# Nanobody mutations against glutathione S-transferase GST-6.0

The nanobody covered a patch of bacterial glutathione S-transferase GST-6.0 formed by several helices, a loop near the N-terminus and the C-terminal tail. Phenylalanine, leucine and valine side chains lay there alongside asparagines and a few charged residues.

Target sequence: MMKLYYAPGACSLSPHIILRETGLDFSIVRVNIKEKTTETGENFLAINPKGQVPTLVLDDGEQLTEGAVIVQYIADQNPNRNLIALPGSMKRYHQLEALNFISTELHKNFTPLFAPGTPEEYKETVRAMLLKKFQYVDSILKNQPYFVNKSDFCVADAYLFTVTNWANFVGLDLSSLTHLKDYCEKIAKRPKVQEALAAEGLLKN

Starting nanobody: QLQLVESGGGLVQAGGSMRLSCAASRNIEFMTIGWHRQAPGKQRELVAKIAPAAIKYADSVKGRFTISRDNTKNTVYLQMNSLKVEDTAVYYCAARYAFGPKEYWGQGTQVTVSS

In silico complex, binder last:
């Protein structure tokens, strides 16, 4: 049984959604990222020396970190759910391209907005830059219902959904981006997404 | 159900101070919680809101009001200093989960600023 170390609403939500979408057996363990402890009292740094969620641990003790990689691994464990394309296909490369874009251009740009001590003037610069990146995302979603695939939810959508909703945590106003708004509402209505959100305490259940 | 209960309102002289409290029935760590006010005959307006990593104030209250949260008590506070007669209104607490669209409202608490 896979074990996912998570924090509510953090980047760990992406692999959590994908675990539920696969229907595979798993457990979740909450981490206090600041204190580096698990909800069961473990030292999280002994589990992952980077002190970061997500961390996926397999039955054999093998572990995998980095959310964009973890969602690929999980999706590959049940290919019948079509959450990721076959290795080597061009569609797979476009899904990887999207995961990399989300990671480097969206996810990492939120870091200064969450960090203590970031000057407010710099936060405003970062918000303006993020808005431009999300305008590009909105333009894609104007022409297709999912970020990568024309008709199907995939691993990139779990990651994009997770990161986009961080705007609500940091006061980034995305309300002008109507296609992105409609997209997030659509993803949020998926039964397995609602399960993940409820389990993390992020949705009224 | 998420329930919000406002307290701390009442009568205060202009120039005075008052603190409002909004107690939530559930953990508020991942919510955006804000104060809105409605004066007689006017539309409800945002006063201040606090998200997990951001705070916003209406221009009319910047420098006079401070919003804060205590996650251990599931409570959000609005410290109102240098009160003006124009601040007279019913003050409402509102909350939204970060990943949910629904907004939850309290019943309101009256603040009256006398000259």
């Amino acid at each position: 049984m896979m074990k996912l170390y998570y924090a509510p609403g953090a980047c760990s939500l992406s692999p959590h959604i994908i675990l539920r979408e696969t229907g595979l057996d798993f457990s979740i363990v909450r981490v206090n990222i600041k204190e580096k402890t698990t909800e069961t009292g473990e030292n999280f740094l002994a589990i992952n020396p980077k002190g970061q969620v997500p961390t996926l641990v397999l039955d054999d003790g093998e572990q995998l970190t980095e959310g964009a990689v973890i969602v690929q691994y999980i999706a590959d464990q049940n290919p019948n759910r079509n959450l990721i394309a076959l290795p080597g296909s061009m569609k797979r490369y476009h899904q990887l391209e999207a995961l990399n874009f989300i990671s480097t251009e969206l996810h990492k740009n939120f870091t200064p907005l969450f960090a203590p001590g970031t000057p407010e003037e710099y936060k405003e610069t970062v918000r303006a830059m993020l808005l431009k990146k999300f305008q590009y995302v909105d333009s894609i979603l104007k022409n297709q219902p999912y970020f990568v695939n024309k008709s199907d939810f995939c691993v990139a959508d779990a990651y994009l959904f997770t990161v986009t909703n961080w705007a609500n945590f940091v006061g980034l106003d995305l309300s002008s981006l109507t296609h992105l708004k409609d997209y997030c509402e659509k993803i949020a209505k998926r039964p397995k997404v609602q399960e993940a959100l409820a389990a993390e305490g992020l949705l009224k259940n | 159900q998420l329930q919000l209960v406002e307290s701390g309102g009442g009568l205060v002289q202009a120039g005075g101070s008052m603190r409002l409290s909004c107690a939530a029935s559930r953990n508020i760590e991942f919510m955006t919680i804000g104060w809105h006010r409605q004066a007689p005959g006017k539309q409800r307006e945002l006063v201040a809101k606090i998200a997990p990593a951001a705070i916003k104030y209406a221009d009319s209250v910047k420098g006079r009001f401070t919003i804060s949260r205590d996650n251990t008590k599931n409570t959000v506070y609005l410290q109102m200093n240098s009160l003006k007669v124009e601040d007279t209104a019913v003050y409402y607490c509102a909350a939204r989960y970060a990943f949910g669209p629904k907004e939850y409202w309290g019943q309101g608490t009256q603040v009256t600023v006398s000259s």

All structures and outcomes were computed, with each verdict resting on a modelled interface and none on a laboratory measurement. A script chose the mutations and applied them to the current lead, the best design up to that point. Numbering is sequential along each chain and follows no antibody scheme.

## F99W/Y104F

In the binder's CDR3, F99 nestled among target G9, L13, F161, N165, F169, L197 and L202, while Y104 only grazed target K204. In the prediction, F99W/Y104F rendered the binder far less sticky toward the target. The variant could not be placed reliably, so its contacts were unknown. Tryptophan may have been too bulky for the pocket, although the two mutations were not tested separately.

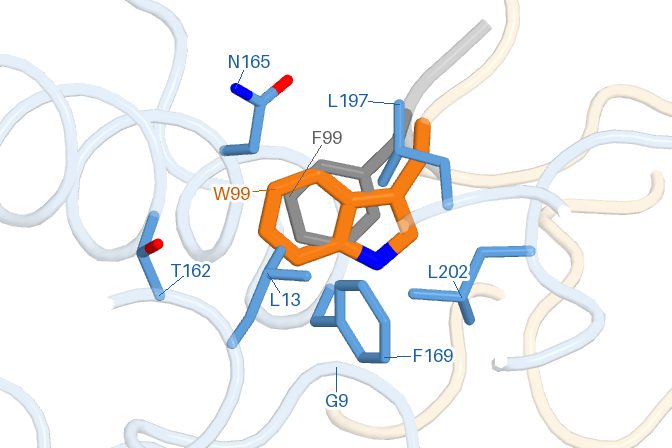
F99W near target G9, L13, N165, F169, L197 and L202, with the old side chain gray, the new one orange and target residues blue. Here and below, any dashes link polar atoms that lie close in one sampled model; only those that persist from model to model count as bonds in the text.

## T32V/P101T

Binder T32, in CDR1, formed a hydrogen bond to the backbone of target N168, and P101, in CDR3, had no consistent partner. Versus the starting design, T32V/P101T was predicted to be the stronger binder, and it became the current lead. V32 now rested against target N168, T101 reached target E185, and binder R96 gained a hydrogen bond to N168. These additions plausibly outweighed the lost bond, but neither mutation could be credited alone.

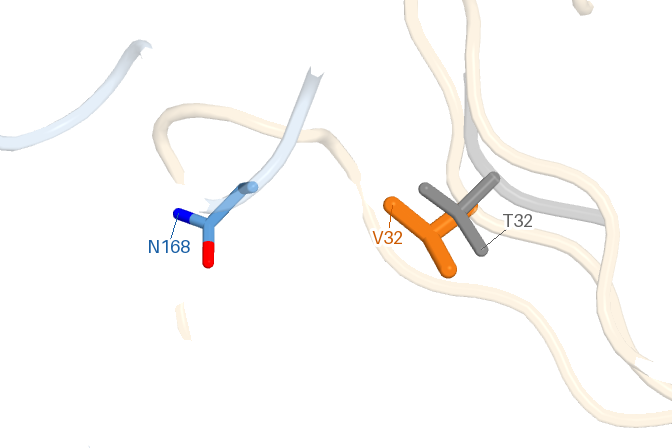
T32V beside target N168.

## R96K/A98V

In CDR3, binder R96 hydrogen-bonded to target N168, while A98 bonded to the same residue through its backbone and touched target F169. The binder bearing R96K/A98V outperformed the current lead in the model, and both mutations were carried forward. K96 only brushed N168, whereas V98 kept the backbone bond and packed against both N168 and F169. Valine's two extra methyl groups may have filled space over the target helix, though its effect was not isolated from the lysine's.

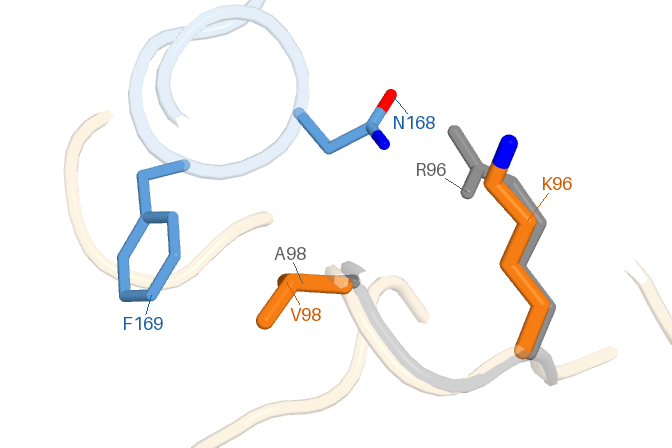
A98V and R96K with target N168 and F169.

## F30W/P52G

Binder F30, in CDR1, lay against target P8, F169 and L202, and P52, in CDR2, also met F169. The complex with F30W/P52G was predicted to hold together far less tightly than that of the current lead. W30 kept its partners and added target G9, but G52 scarcely reached F169. Neighbouring binder A53 lost its backbone hydrogen bond to F169 and its packing against target F114 and V170. Glycine may have loosened CDR2, or the larger ring may have pushed that loop away.

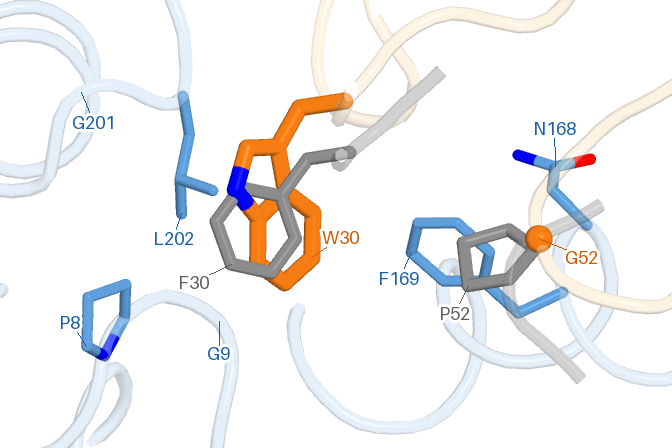
F30W and P52G among target P8, G9, F169 and L202.

## F30T/Y97Q

Binder F30 spanned target P8, F169 and L202, while Y97, in CDR3, leaned on L203 and K204 of the target's tail. As modelled, F30T/Y97Q made the binder much less sticky. T30 retained only L202, Q97 retained only L203, and binder A53 lost target F114. The smaller polar side chains probably could not cover the greasy surface that two aromatic rings had buried.

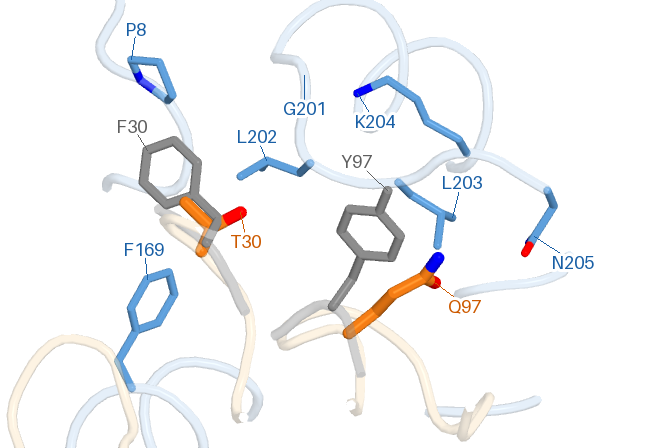
Y97Q and F30T with target P8, F169, L202, L203 and K204.

## K96L/V98N

Binder K96 made only glancing contact with target N168, whereas V98 packed against N168 and F169 and held a backbone hydrogen bond to N168. Against the current lead, K96L/V98N was predicted to be a far weaker binder. L96 found no stable partner, and N98 merely skimmed target N165 and N168, without the backbone bond. Since position 98 lost the most, a polar amide in this nonpolar contact seemed the likelier cause, although K96L could have contributed.

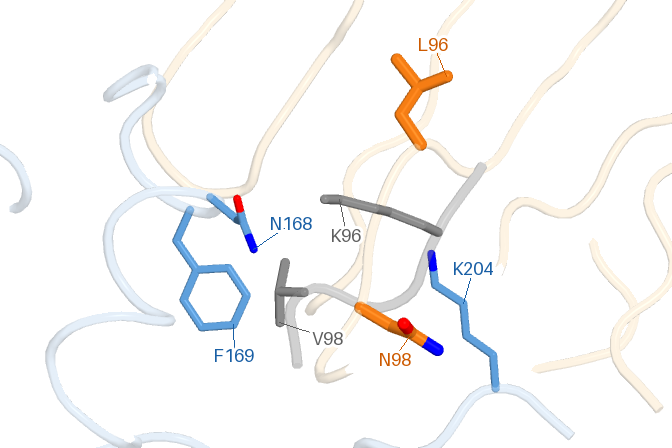
V98N and K96L near target N168, F169 and K204.

## A53K/A54S

In CDR2, binder A53 touched target F114 and V170 and shared a backbone-to-backbone hydrogen bond with F169, while binder A54 rested on V170. The binder bearing A53K/A54S performed about like the current lead in the prediction and was not adopted. K53 and S54 preserved all of those contacts. This edge of the interface apparently had room for longer or more polar side chains, perhaps because their tips could face solvent.

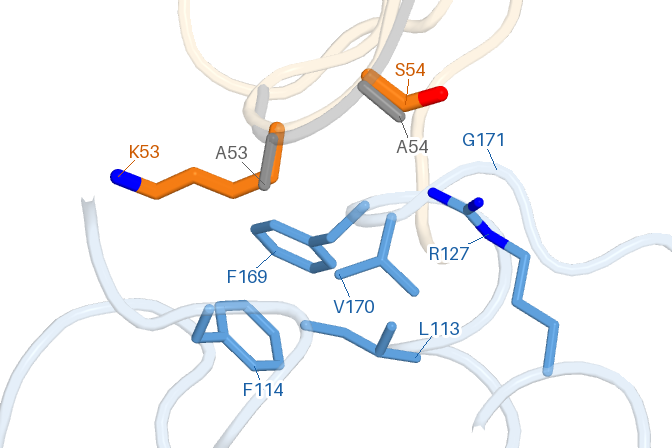
A53K and A54S beside target F114, R127, F169 and V170.

## A53Y

Binder A53 offered just a methyl group to target F114 and V170, beside its backbone bond to F169. The A53Y variant was computed to bind more tightly than the current lead and replaced it. Y53 kept those interactions and added packing against F169. A ring lying by two target phenylalanines could bury more surface than alanine, although the gain need not have depended on aromatic character itself.

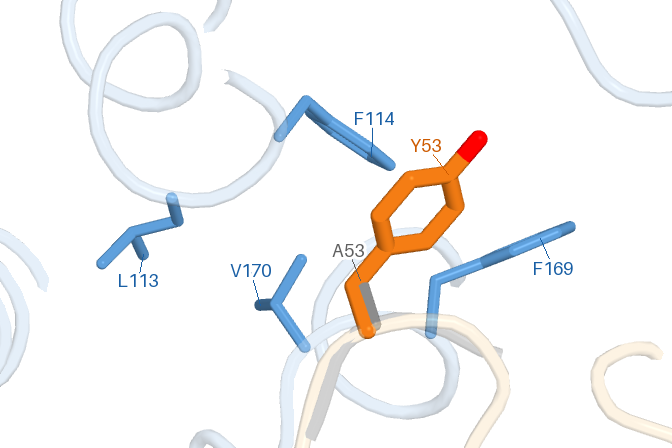
A53Y with target L113, F114, F169 and V170.

## V32N/V98M

Binder V32 and V98 both pressed against target N168, and V98 also touched F169. In the model, V32N/V98M left the binder far less sticky. N32 formed a hydrogen bond to the backbone of N168, as the original threonine had, and M98 kept valine's partners and backbone bond. The contacts alone did not explain so large a loss. A flexible methionine or a partly buried amide may have fitted less well than compact valine.

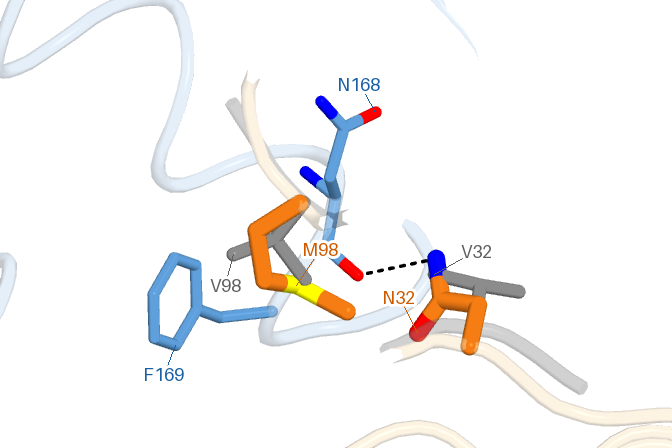
V98M and V32N around target N168 and F169.

## P52N/F99L

Binder P52 sat against target F169, and F99 filled the pocket between the target's N-terminal loop, helices and tail. Compared with the current lead, P52N/F99L was expected to be much the weaker binder. N52 still met F169, but L99 kept only target N165, L197 and L202. Binder V32 and T101 also lost their contacts, and a new salt bridge from binder E29 to target R30 did not compensate. Leucine probably underfilled the pocket, though removing the proline may also have mattered.

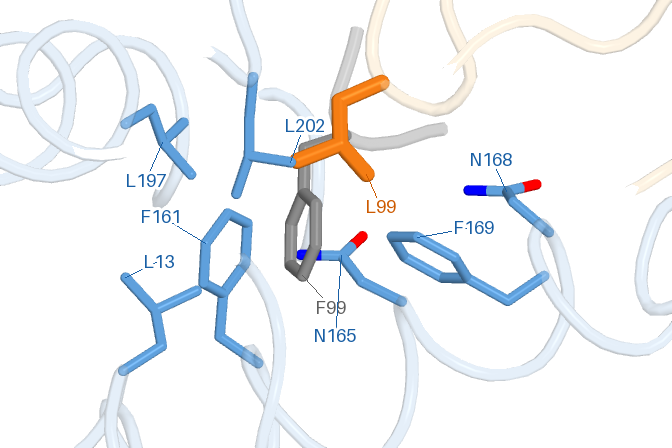
F99L among target L13, F161, N165, F169, L197 and L202.

## R26E

Binder R26, in CDR1, lay against target K204, bringing two positive charges close together. The binder bearing R26E was predicted to perform much like the current lead, so arginine stayed. E26 still touched K204 and removed the like-charge pairing, but no salt bridge appeared. Water may have screened these charges enough that their sign mattered little.

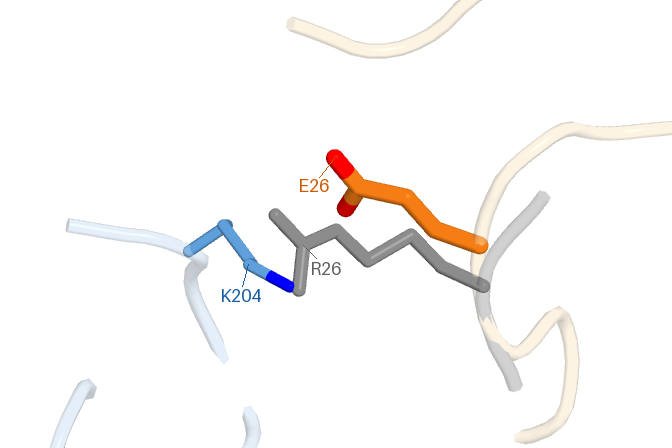
R26E beside target K204.

## V32Y

Binder V32 made a compact contact with target N168. The modelled complex with V32Y was far less tight than that of the current lead. Despite its size, Y32 hardly touched N168. This single mutation suggested that the ring could not fit where valine had sat and turned away from the contact.

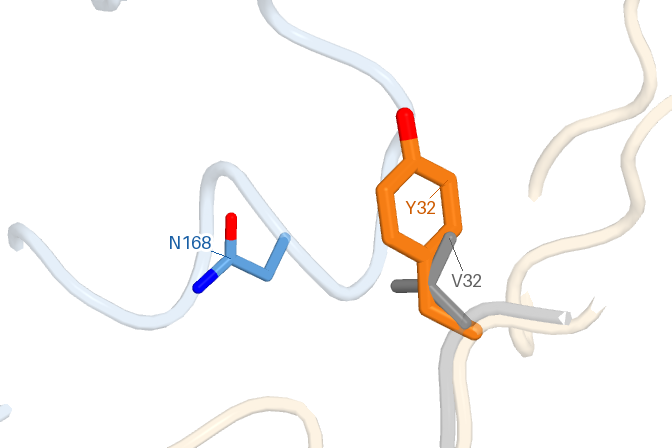
V32Y next to target N168.

## F99G/G100L

Binder F99 occupied the largely hydrophobic pocket, while its CDR3 neighbour G100 just brushed target L203. F99G/G100L was predicted to render the binder far less sticky. No dependable arrangement of the complex emerged. Removing the ring probably emptied the pocket, and moving the glycine by one position may also have altered the loop's turn.

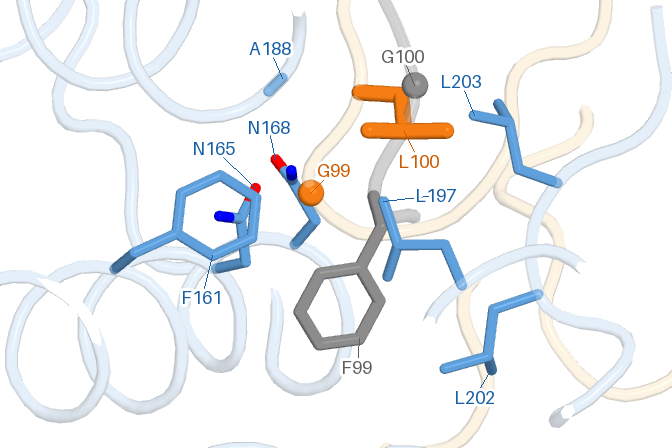
F99G and G100L laid onto the earlier design's pose, near target F161, N165, L197, L202 and L203.

## Y53N

Binder Y53 contacted target F114, F169 and V170 and held the backbone bond to F169. Versus the current lead, Y53N was predicted to be about as good a binder, and tyrosine was retained. N53 lost the packing against F169 but kept everything else. That extra ring contact therefore seemed insufficient to explain tyrosine's advantage over alanine, and a better fit against F114 and V170 may have been common to tyrosine and asparagine.

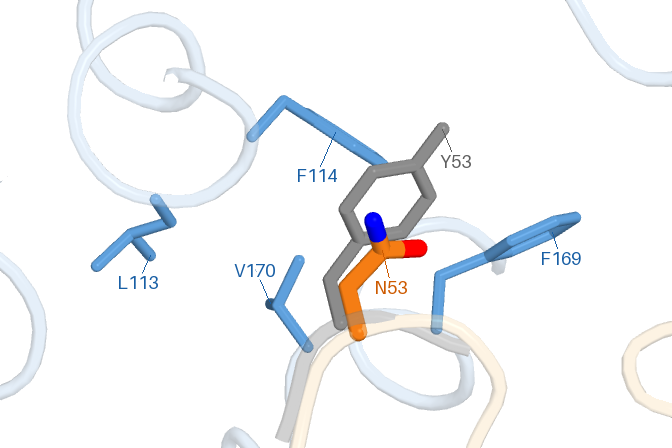
Y53N with target L113, F114, F169 and V170.

## P52L/V98I

Binder P52 and V98 both bore on target F169, with V98 also engaging N168. The binder bearing P52L/V98I fell far short of the current lead in the calculation. Both new residues kept the same partners and binder A51 gained contact with F169, but the nanobody shifted on the target. The shift suggested that one or both larger side chains could not be accommodated in the earlier position.

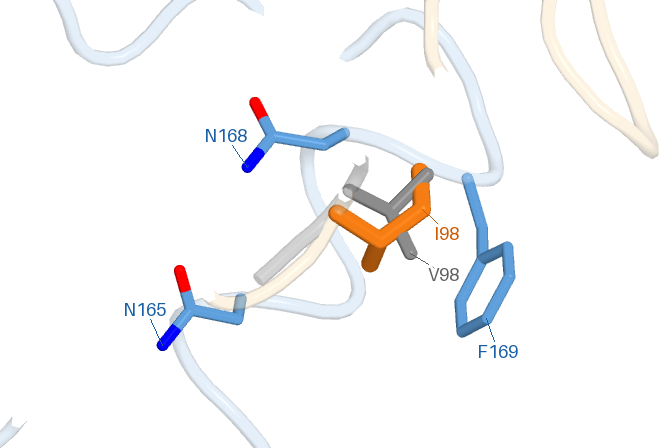
V98I near target N165, N168 and F169.

## Y97L/V98L

In the current lead, binder Y97 rested on target L203, and V98 on N168 and F169. The Y97L/V98L variant was computed to bind far less tightly. L97 touched L203 and K204, and L98 kept valine's interactions, but binder F30 lost contact with F169. Leucine branches farther from the backbone than valine and may have disturbed the packing around F169, in addition to any cost of losing the tyrosine.

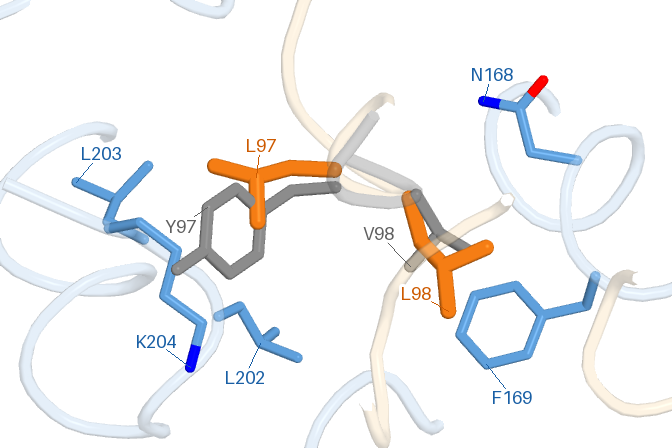
V98L and Y97L with target N168, F169, L202, L203 and K204.

## Y53F/Y97L

Binder Y53 lay across target F114, F169 and V170, while Y97 met target L203. In the prediction, Y53F/Y97L made the binder less sticky than the current lead. F53 reproduced tyrosine's contacts, and L97 again touched L203 and K204, so no lost contact explained the decline. Because position 53 had tolerated even asparagine, Y97L seemed the more likely cause.

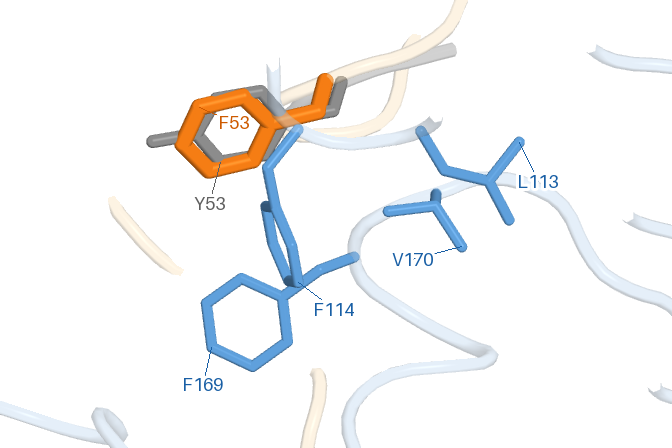
Y53F beside target L113, F114, F169 and V170.

## A54V/Y97W

Binder A54 touched target V170, and Y97 leaned on target L203. Relative to the current lead, A54V/Y97W was predicted to be the weaker binder and was not kept. V54 stayed on V170, while W97 exchanged L203 for L202 and K204. Tryptophan may have sat less well along the tail, or valine may have crowded CDR2, and this pair could not distinguish the two.

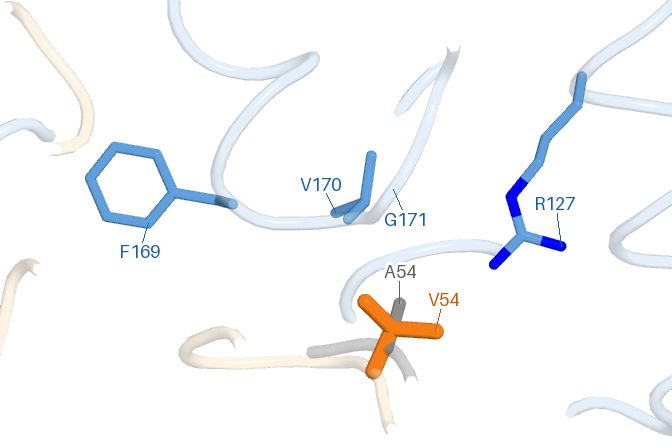
A54V near target R127, F169, V170 and G171.

## T32V/A53Y/R96K/A98V/P101T and what the target favored

The best design overall carried these five mutations. It was predicted to bind far better than the starting nanobody, and its interface was modelled with confidence.

Final sequence: QLQLVESGGGLVQAGGSMRLSCAASRNIEFMVIGWHRQAPGKQRELVAKIAPYAIKYADSVKGRFTISRDNTKNTVYLQMNSLKVEDTAVYYCAAKYVFGTKEYWGQGTQVTVSS

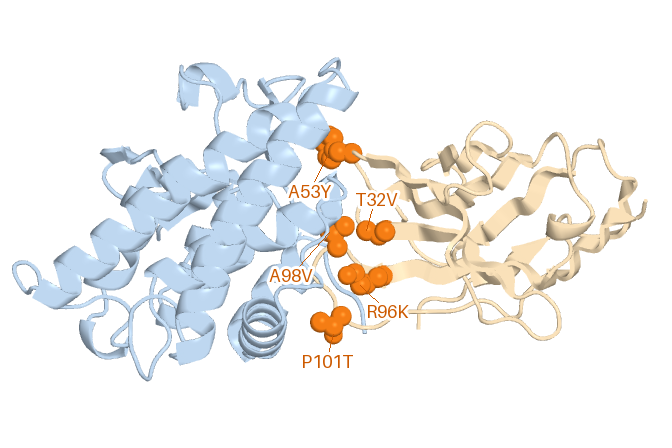
The whole final complex, with the target pale blue, the binder pale orange and side chains that differ from the start as orange spheres.

The predictions favored a binder that surrounded target N168 and F169 with closely fitting, mostly nonpolar side chains. Binder F99 filled the pocket, F30 bridged target P8, F169 and L202, and P52 rested on F169. Compact valines suited binder positions 32 and 98, and backbone hydrogen bonds from positions 98 and 53 tied the loops to target N168 and F169. Tyrosine was preferred at binder position 97, against the tail. Binder K96 and T101 arrived in favorable pairs, but their individual value remained unknown.

There was more freedom at the edges, where binder position 53 did about equally well with tyrosine or asparagine, 54 accepted serine alongside K53, and 26 took either charge. The predictions argued against enlarging or shrinking F30 and F99, replacing P52 or Y97, and putting larger or polar side chains at 32 and 98. Apart from V32Y, those warnings rested on paired mutations. Across the variants, preserving the snug fit around target N168 and F169 appeared to matter more than adding bulk or charge pairs.